Designing a minibinder against the transcriptional regulator Dnr

Target, Dnr: MEFQRVHQQLLQSHHLFEPLSPVQLQELLASSDLVNLDKGAYVFRQGEPAHAFYYLISGCVKIYRLTPEGQEKILEVTNERNTFAEAMMFMDTPNYVATAQAVVPSQLFRFSNKAYLRQLQDNTPLALALLAKLSTRLHQRIDEIETLSLKNATHRVVRYLLTLAAHAPGENCRVEIPVAKQLVAGHLSIQPETFSRIMHRLGDEGIIHLDGREISILDRERLECFE

Starting binder: MSKKFKKFLKLLKKKLDLANSGDDDKFSKILNDTEIAMIIGLIRIHLPEISNKEDGELVIEVIEKLIELTSNEEIKKALKKLLEEVKKKIQ

Computed backbone of the complex, before any changes:
């Protein structure tokens, strides 16, 4: 009772199980198995029929495939509270394309692919919840990529401005952009629109002052630390 | 095809267009392999509900963009198989 209750709560925190009602999760668990593995034991081998996916309760599992040349290529290492092999289920792949092997003594839930897919097919709320999770992750990933790209572009612009100011004395120096801003952006591998936004941010924060092609660097220390 | 699923596919298509900027290092990671696999499964579940050419073309376009973006050969194989299934459905 306590063991099953604790593991139901942990399963419910995982995105594949979170959208299931307690009754639906119990139905899925009723068709599942608890698997205990010694160090080095195989969960499955490359080429075996793919009928199950797994949740790692404790331990550690390595996943690898053999190349046609016989070389081992490690694909991932799965830690506690994570699933593996669910991709085979979603893709309807008939055989495992990799080997899963316990690195240490491990305990797993083995879930039926058919049982989970039946829940997904018959339960519109589950499918909608998975779509919502995918949508959220898509937005988050794009936001992260755009943030990192903007941060990198900002560093390139800051470095460029500091290079222009390198032969100017003092903190309040005037420099001139020697070529058209479009060509500067191209040289820095930055979209002209992005370059312009960064320059205006620097101006808005009082770090620089823009006057056509002339730039006054008002605070060199803040420029060096600008993000 | 359900309105929610169609809305998701339109969103996905728009977001995948950003990955075609030619900067593979920065935009190749919009989706991981497990997420693409899940999308394959969700398309397959909705496959019987594709009843017109417009909806079928949206699904095809999304699958083709995913094939272009993924470097995983097993994912690519599954996407190509799914693509043929969708094409047969809308004949």
């Amino acid at each position: 009772m306590e063991f099953q209750r604790v593991h139901q709560q942990l399963l419910q925190s995982h995105h594949l199980f979170e959208p299931l009602s307690p009754v639906q999760l119990q139905e899925l668990l009723a068709s599942s198995d608890l698997v205990n593995l010694d160090k080095g034991a195989y969960v499955f081998r490359q080429g075996e029929p793919a009928h199950a996916f797994y949740y790692l309760i404790s331990g550690c599992v390595k996943i690898y495939r053999l190349t046609p040349e016989g070389q081992e290529k490690i694909l991932e290492v799965t830690n506690e509270r994570n699933t593996f092999a669910e991709a085979m289920m979603f893709m309807d792949t008939p055989n495992y394309v990799a080997t899963a092997q316990a690195v240490v003594p491990s305990q797993l839930f083995r879930f039926s692919n058919k049982a989970y897919l039946r829940q997904l097919q018959d339960n519109t709320p589950l499918a909608l919840a998975l779509l919502a999770k995918l949508s959220t992750r898509l937005h988050q990933r794009i936001d992260e990529i755009e943030t990192l790209s903007l941060k990198n572009a900002t560093h390139r612009v800051v470095r460029y401005l500091l290079t222009l100011a390198a032969h100017a004395p003092g903190e309040n120096c005037r420099v001139e952009i020697p070529v058209a801003k479009q060509l500067v952006a191209g040289h820095l591998s930055i979209q002209p629109e992005t370059f312009s936004r960064i320059m205006h941010r620097l101006g808005d924060e009082g770090i620089i002052h823009l006057d056509g092609r002339e730039i006054s660097i008002l605070d060199r220390e803040r420029l060096e630390c600008f993000e | 095809m359900s309105k929610k699923f169609k809305k998701f596919l339109k969103l996905l298509k728009k977001k995948l267009d950003l990955a075609n900027s030619g900067d593979d290092d920065k935009f190749s990671k919009i989706l991981n392999d497990t997420e693409i696999a899940m999308i394959i499964g969700l398309i397959r579940i909705h496959l019987p509900e594709i009843s017109n050419k417009e909806d079928g073309e949206l699904v095809i376009e999304v699958i083709e963009k995913l094939i272009e973006l993924t470097s995983n050969e097993e994912i690519k194989k599954a996407l190509k198989k799914l693509l043929e299934e969708v094409k047969k459905k809308i004949q």

All structures and outcomes here are computed predictions and may not reflect real binding.

Round 1. Q: Taking the starting binder as the reference, are Lys26 to Val, Asn72 to Asp and Glu74 to Tyr favourable or unfavourable? A: Favourable for predicted binding, and this becomes the reference. Loop residue Asp72 takes over Glu74's salt bridge to Dnr's Arg65, while Tyr74, in helix 5, lies against Arg65 and Val97. Val26, in helix 2, reaches Dnr's Leu148. Keeping the charge pair while adding nonpolar contact plausibly helps.

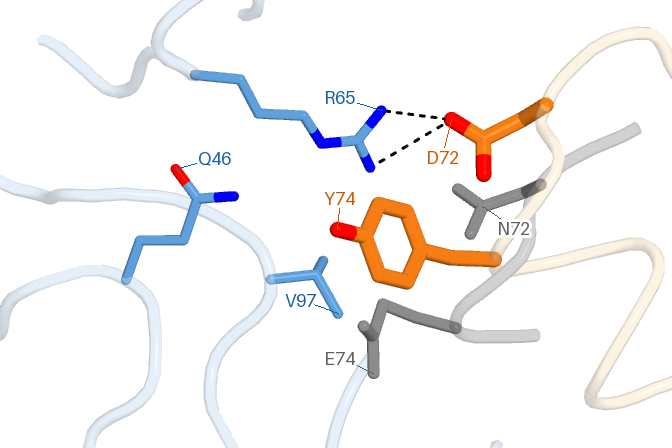
Glu74 to Tyr and Asn72 to Asp near Dnr's Arg65 and Val97, with old side chains gray, new ones orange and target residues blue. In every panel, a dashed line is a polar contact in that particular model; the description keeps to bonds found in a majority of the models.

Round 2. Q: Do Phe8 to Tyr, Lys15 to Gly, Ile30 to Val and His46 to Leu hurt binding? A: No, they are predicted to help, and join the reference. In helix 1, Tyr8 adds a backbone-mediated hydrogen bond with Dnr's Ser135, though Gly15 gives up a salt bridge to Glu146. Loop residue Val30 meets Dnr's Leu138 and Arg141. In helix 3, Leu46 settles on Dnr's nonpolar Ala127 and Leu128, where histidine made little contact. Any of these could contribute.

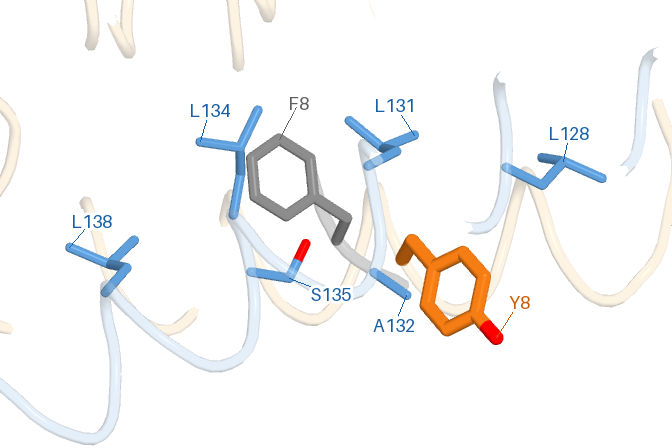
Phe8 to Tyr beside Dnr's Leu128, Leu131, Ala132 and Ser135.

Round 3. Q: Could Gly15 to Arg, Ile40 to Val, Ile45 to Met and Leu46 to Tyr cost the binder some grip? A: Yes, the modelled grip loosens greatly, so the reference stays. Arg15 gains contacts around Dnr's His139, but neighbouring helix 1 hydrogen bonds disappear. In helix 3, Val40 keeps Dnr's Met91, Met45 loses Gln121, and Tyr46 only grazes the patch leucine covered. The larger side chains may unsettle a close fit.

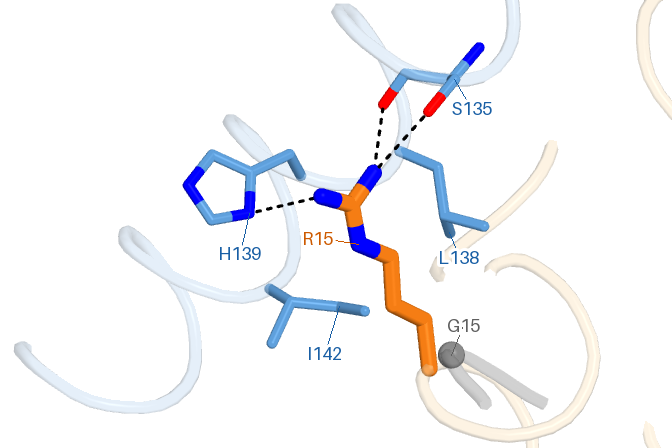
Gly15 to Arg beside Dnr's Ser135, Leu138, His139 and Ile142.

Round 4. Q: What do Leu11 to Asn, Lys14 to Ser, Met38 to Ile and Tyr74 to Trp do to the interaction? A: Nothing notable is predicted, and none is kept. Asn11 and Ser14, in helix 1, hydrogen-bond to Dnr's His139. Ile38, in helix 3, retains Dnr's Phe90 and Leu134. Trp74 swaps Dnr's Arg65 for a surface including Met88 and Met91, and Asp72's salt bridge goes. Gains and losses seem to cancel.

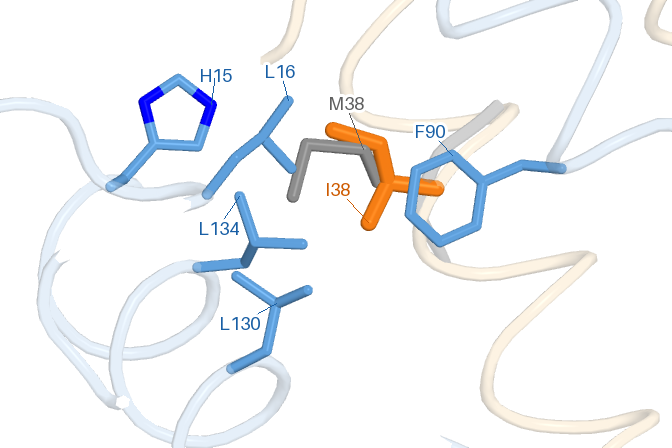
Met38 to Ile among Dnr's His15, Leu16, Phe90, Leu130 and Leu134.

Round 5. Q: Do Tyr8 to Phe, Gly15 to Lys, Thr34 to Asp and Leu46 to Gln help or hurt? A: They hurt predicted binding and are dropped. Phe8 loses the hydrogen bond with Dnr's Ser135, and polar Gln46 leaves the nonpolar patch, while Lys15 reaches Dnr's Ile142. Asp34, in helix 3, brings a negative charge near Dnr's Glu76 and Glu86, which probably repel it.

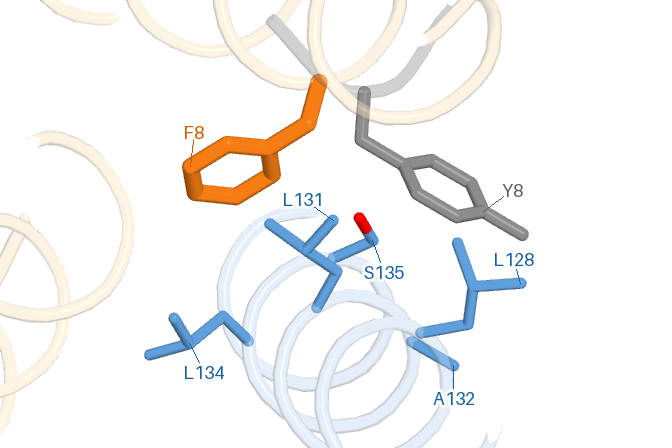
Tyr8 to Phe beside Dnr's Leu131, Leu134 and Ser135.

Round 6. Q: Is the effect of Ala37 to Phe, Met38 to Trp, Leu42 to Phe and Glu49 to Tyr on affinity positive, negative or null? A: Strongly negative in the prediction; the reference stands. Along helix 3, Phe37 touches the same Dnr residues as alanine, Trp38 hydrogen-bonds to Glu86, Phe42 adds Leu134, and Tyr49 stays marginal. Meanwhile the binder's Phe5 and Tyr8 lose Dnr's Leu128, suggesting that the rings crowd helix 1 out of place.

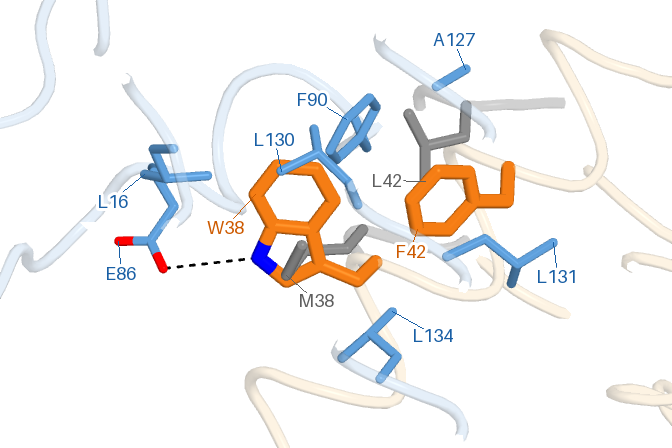
Met38 to Trp and Leu42 to Phe near Dnr's Glu86, Phe90, Leu130 and Leu134.

Round 7. Q: State whether Met38 to Glu, Leu69 to Met and Ile75 to Val favour binding. A: They look neutral in the prediction and are not retained. Glu38 still lies against Dnr's Phe90 and Leu134, and its hydrogen bond to Dnr's His15 may offset the like charge of Glu86. Val75, in helix 5, keeps Dnr's Met91. Position 69, in helix 4, has no lasting target contact either way.

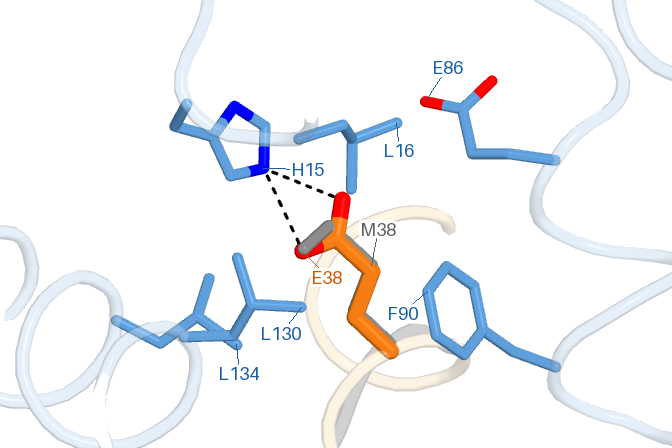
Met38 to Glu near Dnr's His15, Glu86, Phe90 and Leu134.

Round 8. Q: Would binding suffer with Leu12 to Asn, Ile45 to Arg, Leu46 to Ala and Glu49 to Ser? A: Yes, predicted binding suffers badly, and the reference holds. Asn12, in helix 1, loses Dnr's Leu131, Arg45 loses Gln121, and the short Ala46 and Ser49 make no steady contact. Removing so much hydrophobic cover is the likely cost.

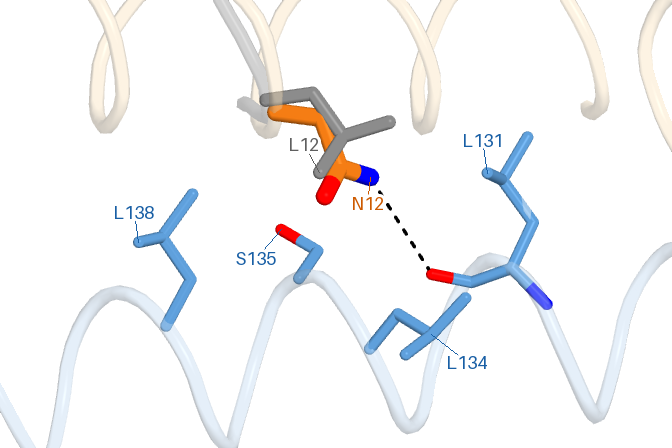
Leu12 to Asn near Dnr's Leu131 and Ser135.

Round 9. Q: Could Ala19 to Val, Thr34 to Met, Ala37 to Phe and Ile45 to His loosen the grip? A: Yes, the computed grip is far weaker, so they are discarded. Val19, in helix 1, loses alanine's faint contact, Met34 moves from Dnr's Glu86 to Ala87, and His45 adds a hydrogen bond to Leu120's backbone. The contacts hardly explain the drop, though Phe37 may again be too bulky against Dnr's Ala87 and Met91.

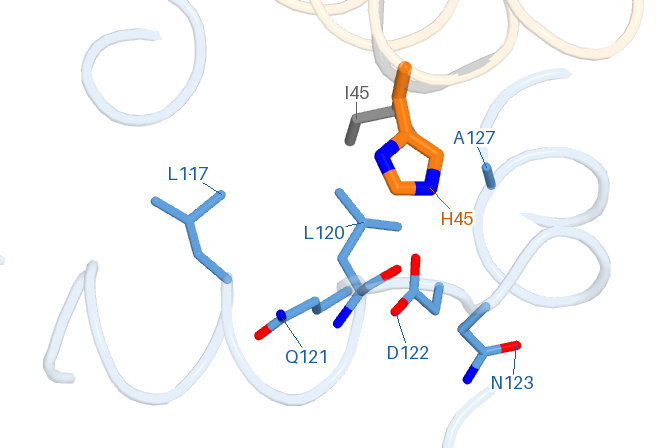
Ile45 to His beside Dnr's Leu120, Gln121 and Ala127.

Round 10. Q: Say what Leu31 to Ala, Glu35 to Leu and Leu42 to Tyr do to the interaction. A: They are predicted to loosen it greatly, leaving the reference unchanged. Loop residue Ala31 no longer reaches Dnr's Leu138. Leu35, in helix 3, keeps Dnr's Leu134 but cannot form glutamate's salt bridges to Arg137 and Arg141. Tyr42 reaches more neighbours, yet may be too large for this leucine-lined site.

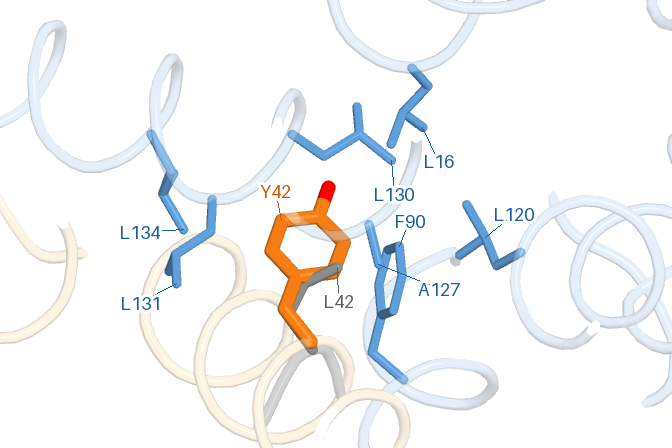
Leu42 to Tyr among Dnr's Phe90, Leu130, Leu131 and Leu134.

Round 11. Q: Do Ser2 to Ala, Leu46 to Ile and Ile75 to Lys help or hurt? A: They hurt in the model and are set aside. Ala2, near the N-terminus, loses a faint contact. Ile46 and Lys75 keep their partners, but the binder's Phe5 and Tyr8 lose Dnr's Leu131. The cause is unclear, though a charge may suit Dnr's Met91 less well than isoleucine or valine.

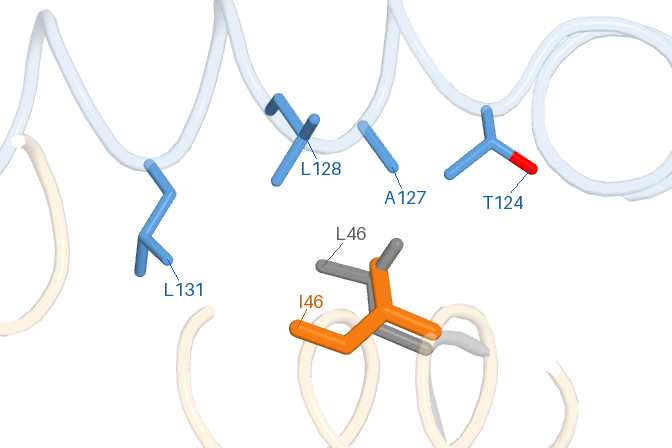
Leu46 to Ile beside Dnr's Ala127 and Leu128.

Round 12. Q: Is the effect of Val26 to Leu, Glu35 to Asp, Met38 to Trp and Ile40 to Tyr positive, negative or null? A: Negative for predicted affinity; the reference remains. Leu26 keeps Dnr's Ile145, but the shorter Asp35 holds only Arg141, losing Arg137 and Leu134. Trp38 and Tyr40 both touch Dnr's Phe90, and their bulk may be what breaks its backbone hydrogen bond with the binder's Gly41.

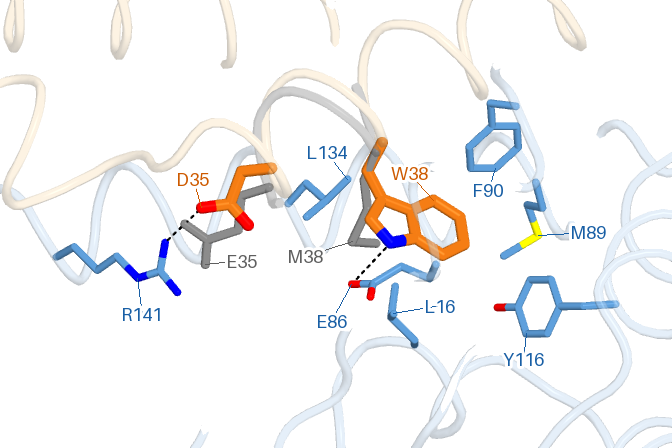
Met38 to Trp and Glu35 to Asp near Dnr's Glu86, Phe90, Leu134 and Arg141.

Round 13. Q: Are Ala19 to Trp, Phe27 to Ala, Arg44 to Val and Leu46 to Met favourable or unfavourable? A: Unfavourable as computed, and none is adopted. Ala27, in helix 2, gives up Dnr's Ile142 and Ile145, a hydrophobic loss that Trp19's new contact with Ile145 apparently cannot repay. In helix 3, Val44 loses arginine's light contacts, and Met46 keeps Dnr's Leu128 but not Ala127.

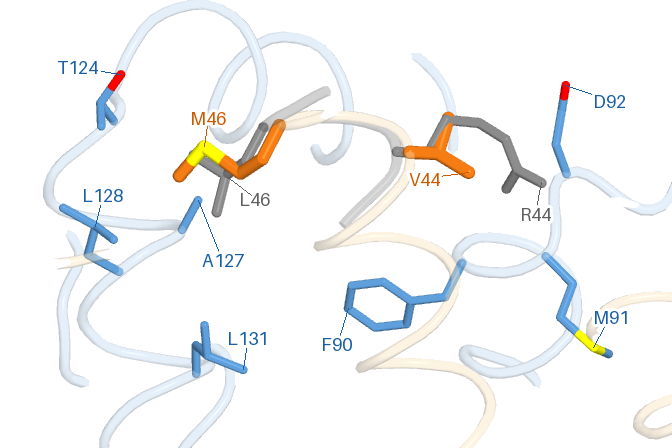
Leu46 to Met and Arg44 to Val near Dnr's Phe90, Met91, Ala127 and Leu128.

Round 14. Q: Do Leu12 to Asn, Leu18 to Phe and Met38 to Ile harm binding? A: Yes, predicted binding weakens, so the reference stays. Phe18, in helix 1, gains contacts around Dnr's Ile142. Asn12 hydrogen-bonds to Dnr's Ser135 but leaves Leu131, and the binder's Tyr8 loses its own bond to Ser135. Since Ile38 also featured in neutral round 4, suspicion falls more on the other edits, especially Asn12.

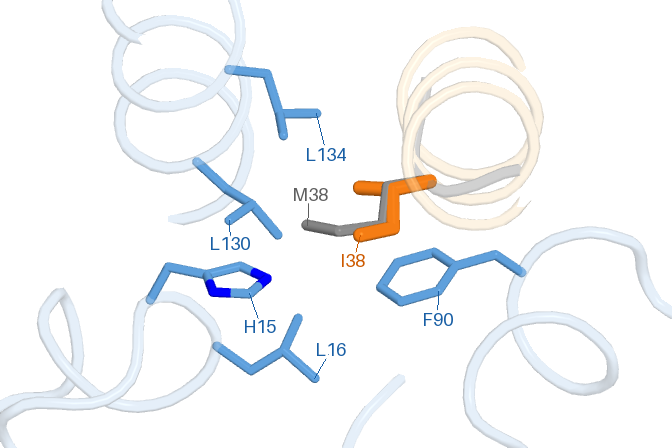
Met38 to Ile beside Dnr's Phe90, Leu130 and Leu134.

Round 15. Q: Might Leu12 to His, Glu35 to Met and Glu49 to Asp cost some grip? A: Yes, a great deal in the model, and they are dropped. His12 hydrogen-bonds to Dnr's backbone at Leu131 and Ser135, while Tyr8's bond disappears. Asp49 remains peripheral. Uncharged Met35 touches Dnr's Arg137 but forfeits both salt bridges, probably an important loss.

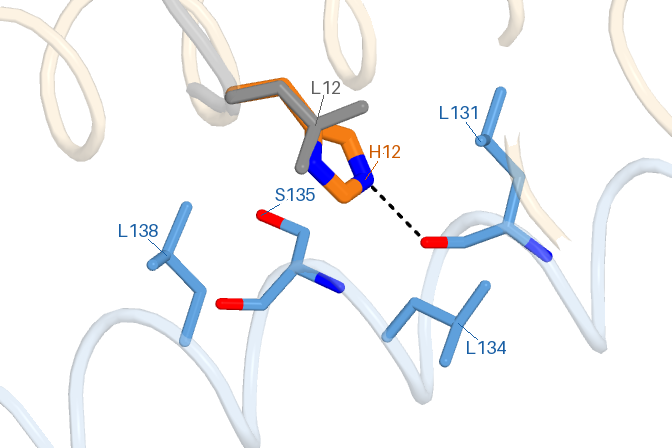
Leu12 to His beside Dnr's Leu131, Leu134 and Ser135.

Round 16. Q: What do Lys4 to Glu, Phe27 to Asp, Val30 to Phe and Asn32 to Val do to the interaction? A: They loosen the predicted interaction sharply; the reference holds. The binder shifts on the target. Asp27 abandons Dnr's Ile142 and Ile145, a poor surface for a charge. In the loop, Phe30 moves to Dnr's Leu75 and Glu76, and Val32 meets Leu138. Glu4, in helix 1, stays marginal. Losing the ring at 27 may let the binder slide.

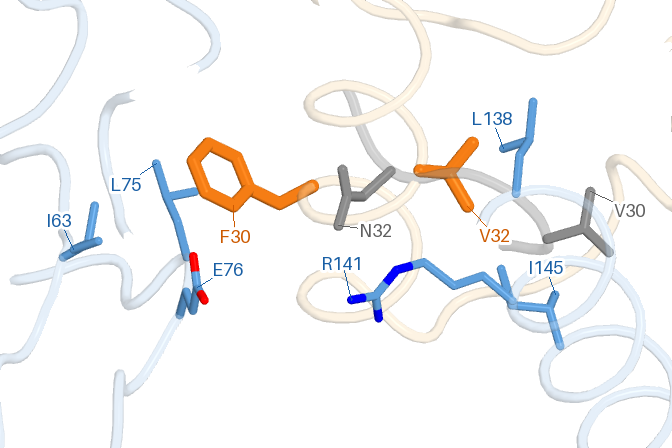
Val30 to Phe and Asn32 to Val near Dnr's Leu75, Glu76 and Leu138, with the old binder laid onto the new pose.

Round 17. Q: Do Lys29 to Gln, Gly41 to Val and Tyr74 to Phe help or hurt? A: They hurt predicted binding severely and are not kept. Gln29, in helix 2, loses a faint contact. Val41, in helix 3, puts a side chain against Dnr's Phe90 in place of glycine's backbone hydrogen bond, probably forcing the backbones apart. Phe74 trades Dnr's Arg65 and Val97 for Met91 and Thr93, and Asp72's salt bridge disappears.

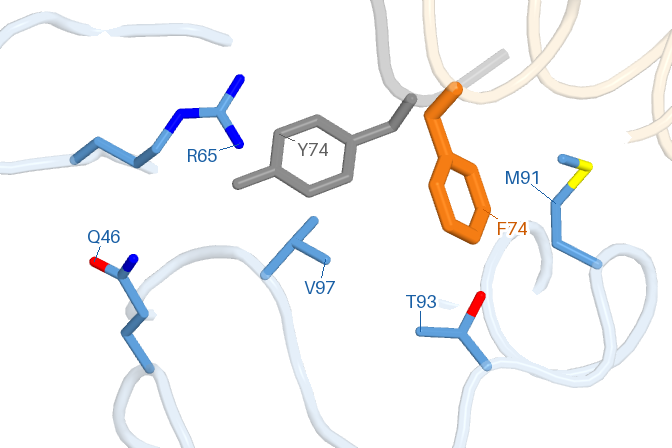
Tyr74 to Phe near Dnr's Arg65, Met91, Thr93 and Val97.

Round 18. Q: Is the effect of Gly15 to Thr, Val30 to Phe, Glu35 to Gln and Arg44 to Leu positive, negative or null? A: Negative for computed affinity, so the reference stands. Thr15 hydrogen-bonds to Dnr's His139, Phe30 adds Ile142 and Ile145, and Leu44 only brushes Phe90. Gln35 has glutamate's shape without its charge and loses both salt bridges, which plausibly outweighs the gains.

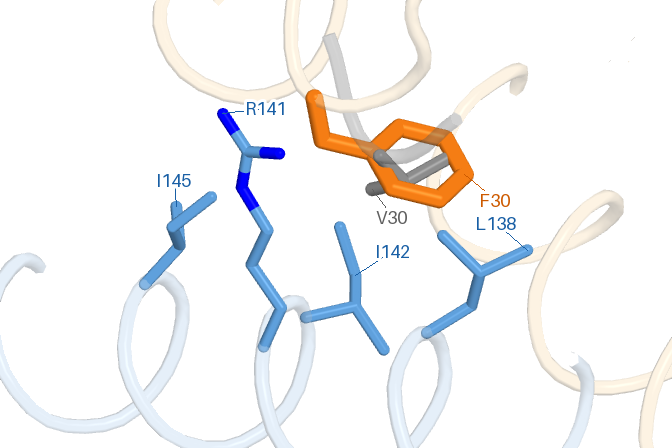
Val30 to Phe beside Dnr's Leu138, Arg141, Ile142 and Ile145.

The best design carries the edits of rounds 1 and 2 and is predicted to bind far better than the start, with a confidently modelled interface: MSKKFKKYLKLLKKGLDLANSGDDDVFSKVLNDTEIAMIIGLIRILLPEISNKEDGELVIEVIEKLIELTSDEYIKKALKKLLEEVKKKIQ

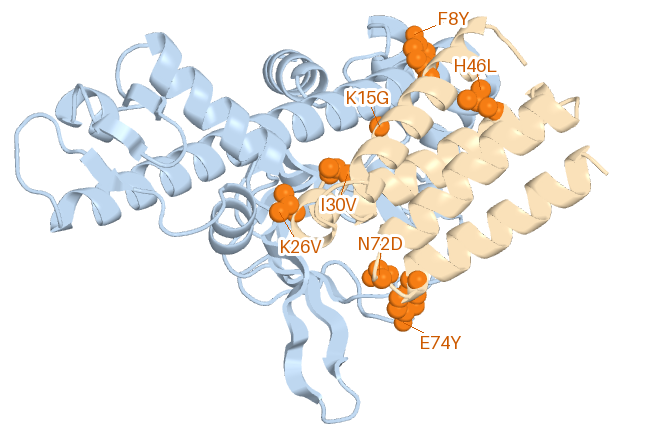
The final complex, with Dnr pale blue, the binder pale orange and side chains that differ from the start as orange spheres.

Because edits always came in groups, preferences at single positions are inferences. The predictions favour a closely fitted hydrophobic face: the binder's Phe5, Tyr8, Leu12, Leu42, Ile45 and Leu46 covering Dnr from Leu120 to Ser135, and Val26, Phe27, Val30 and Leu31 covering Leu138, Ile142 and Ile145. They favour glutamate at binder position 35 for Dnr's Arg137 and Arg141, and Asp72 with Tyr74 for Arg65.

Small residues appear best at binder positions 15, 37 and 41, the last allowing a backbone hydrogen bond to Dnr's Phe90. Position 38 seems to tolerate methionine, isoleucine or glutamate, and position 75 isoleucine or valine. The predictions disfavour rings at binder positions 30, 37, 38 and 42, polar residues at 12, 27 and 45, and an acid at 34, even where such edits add contacts.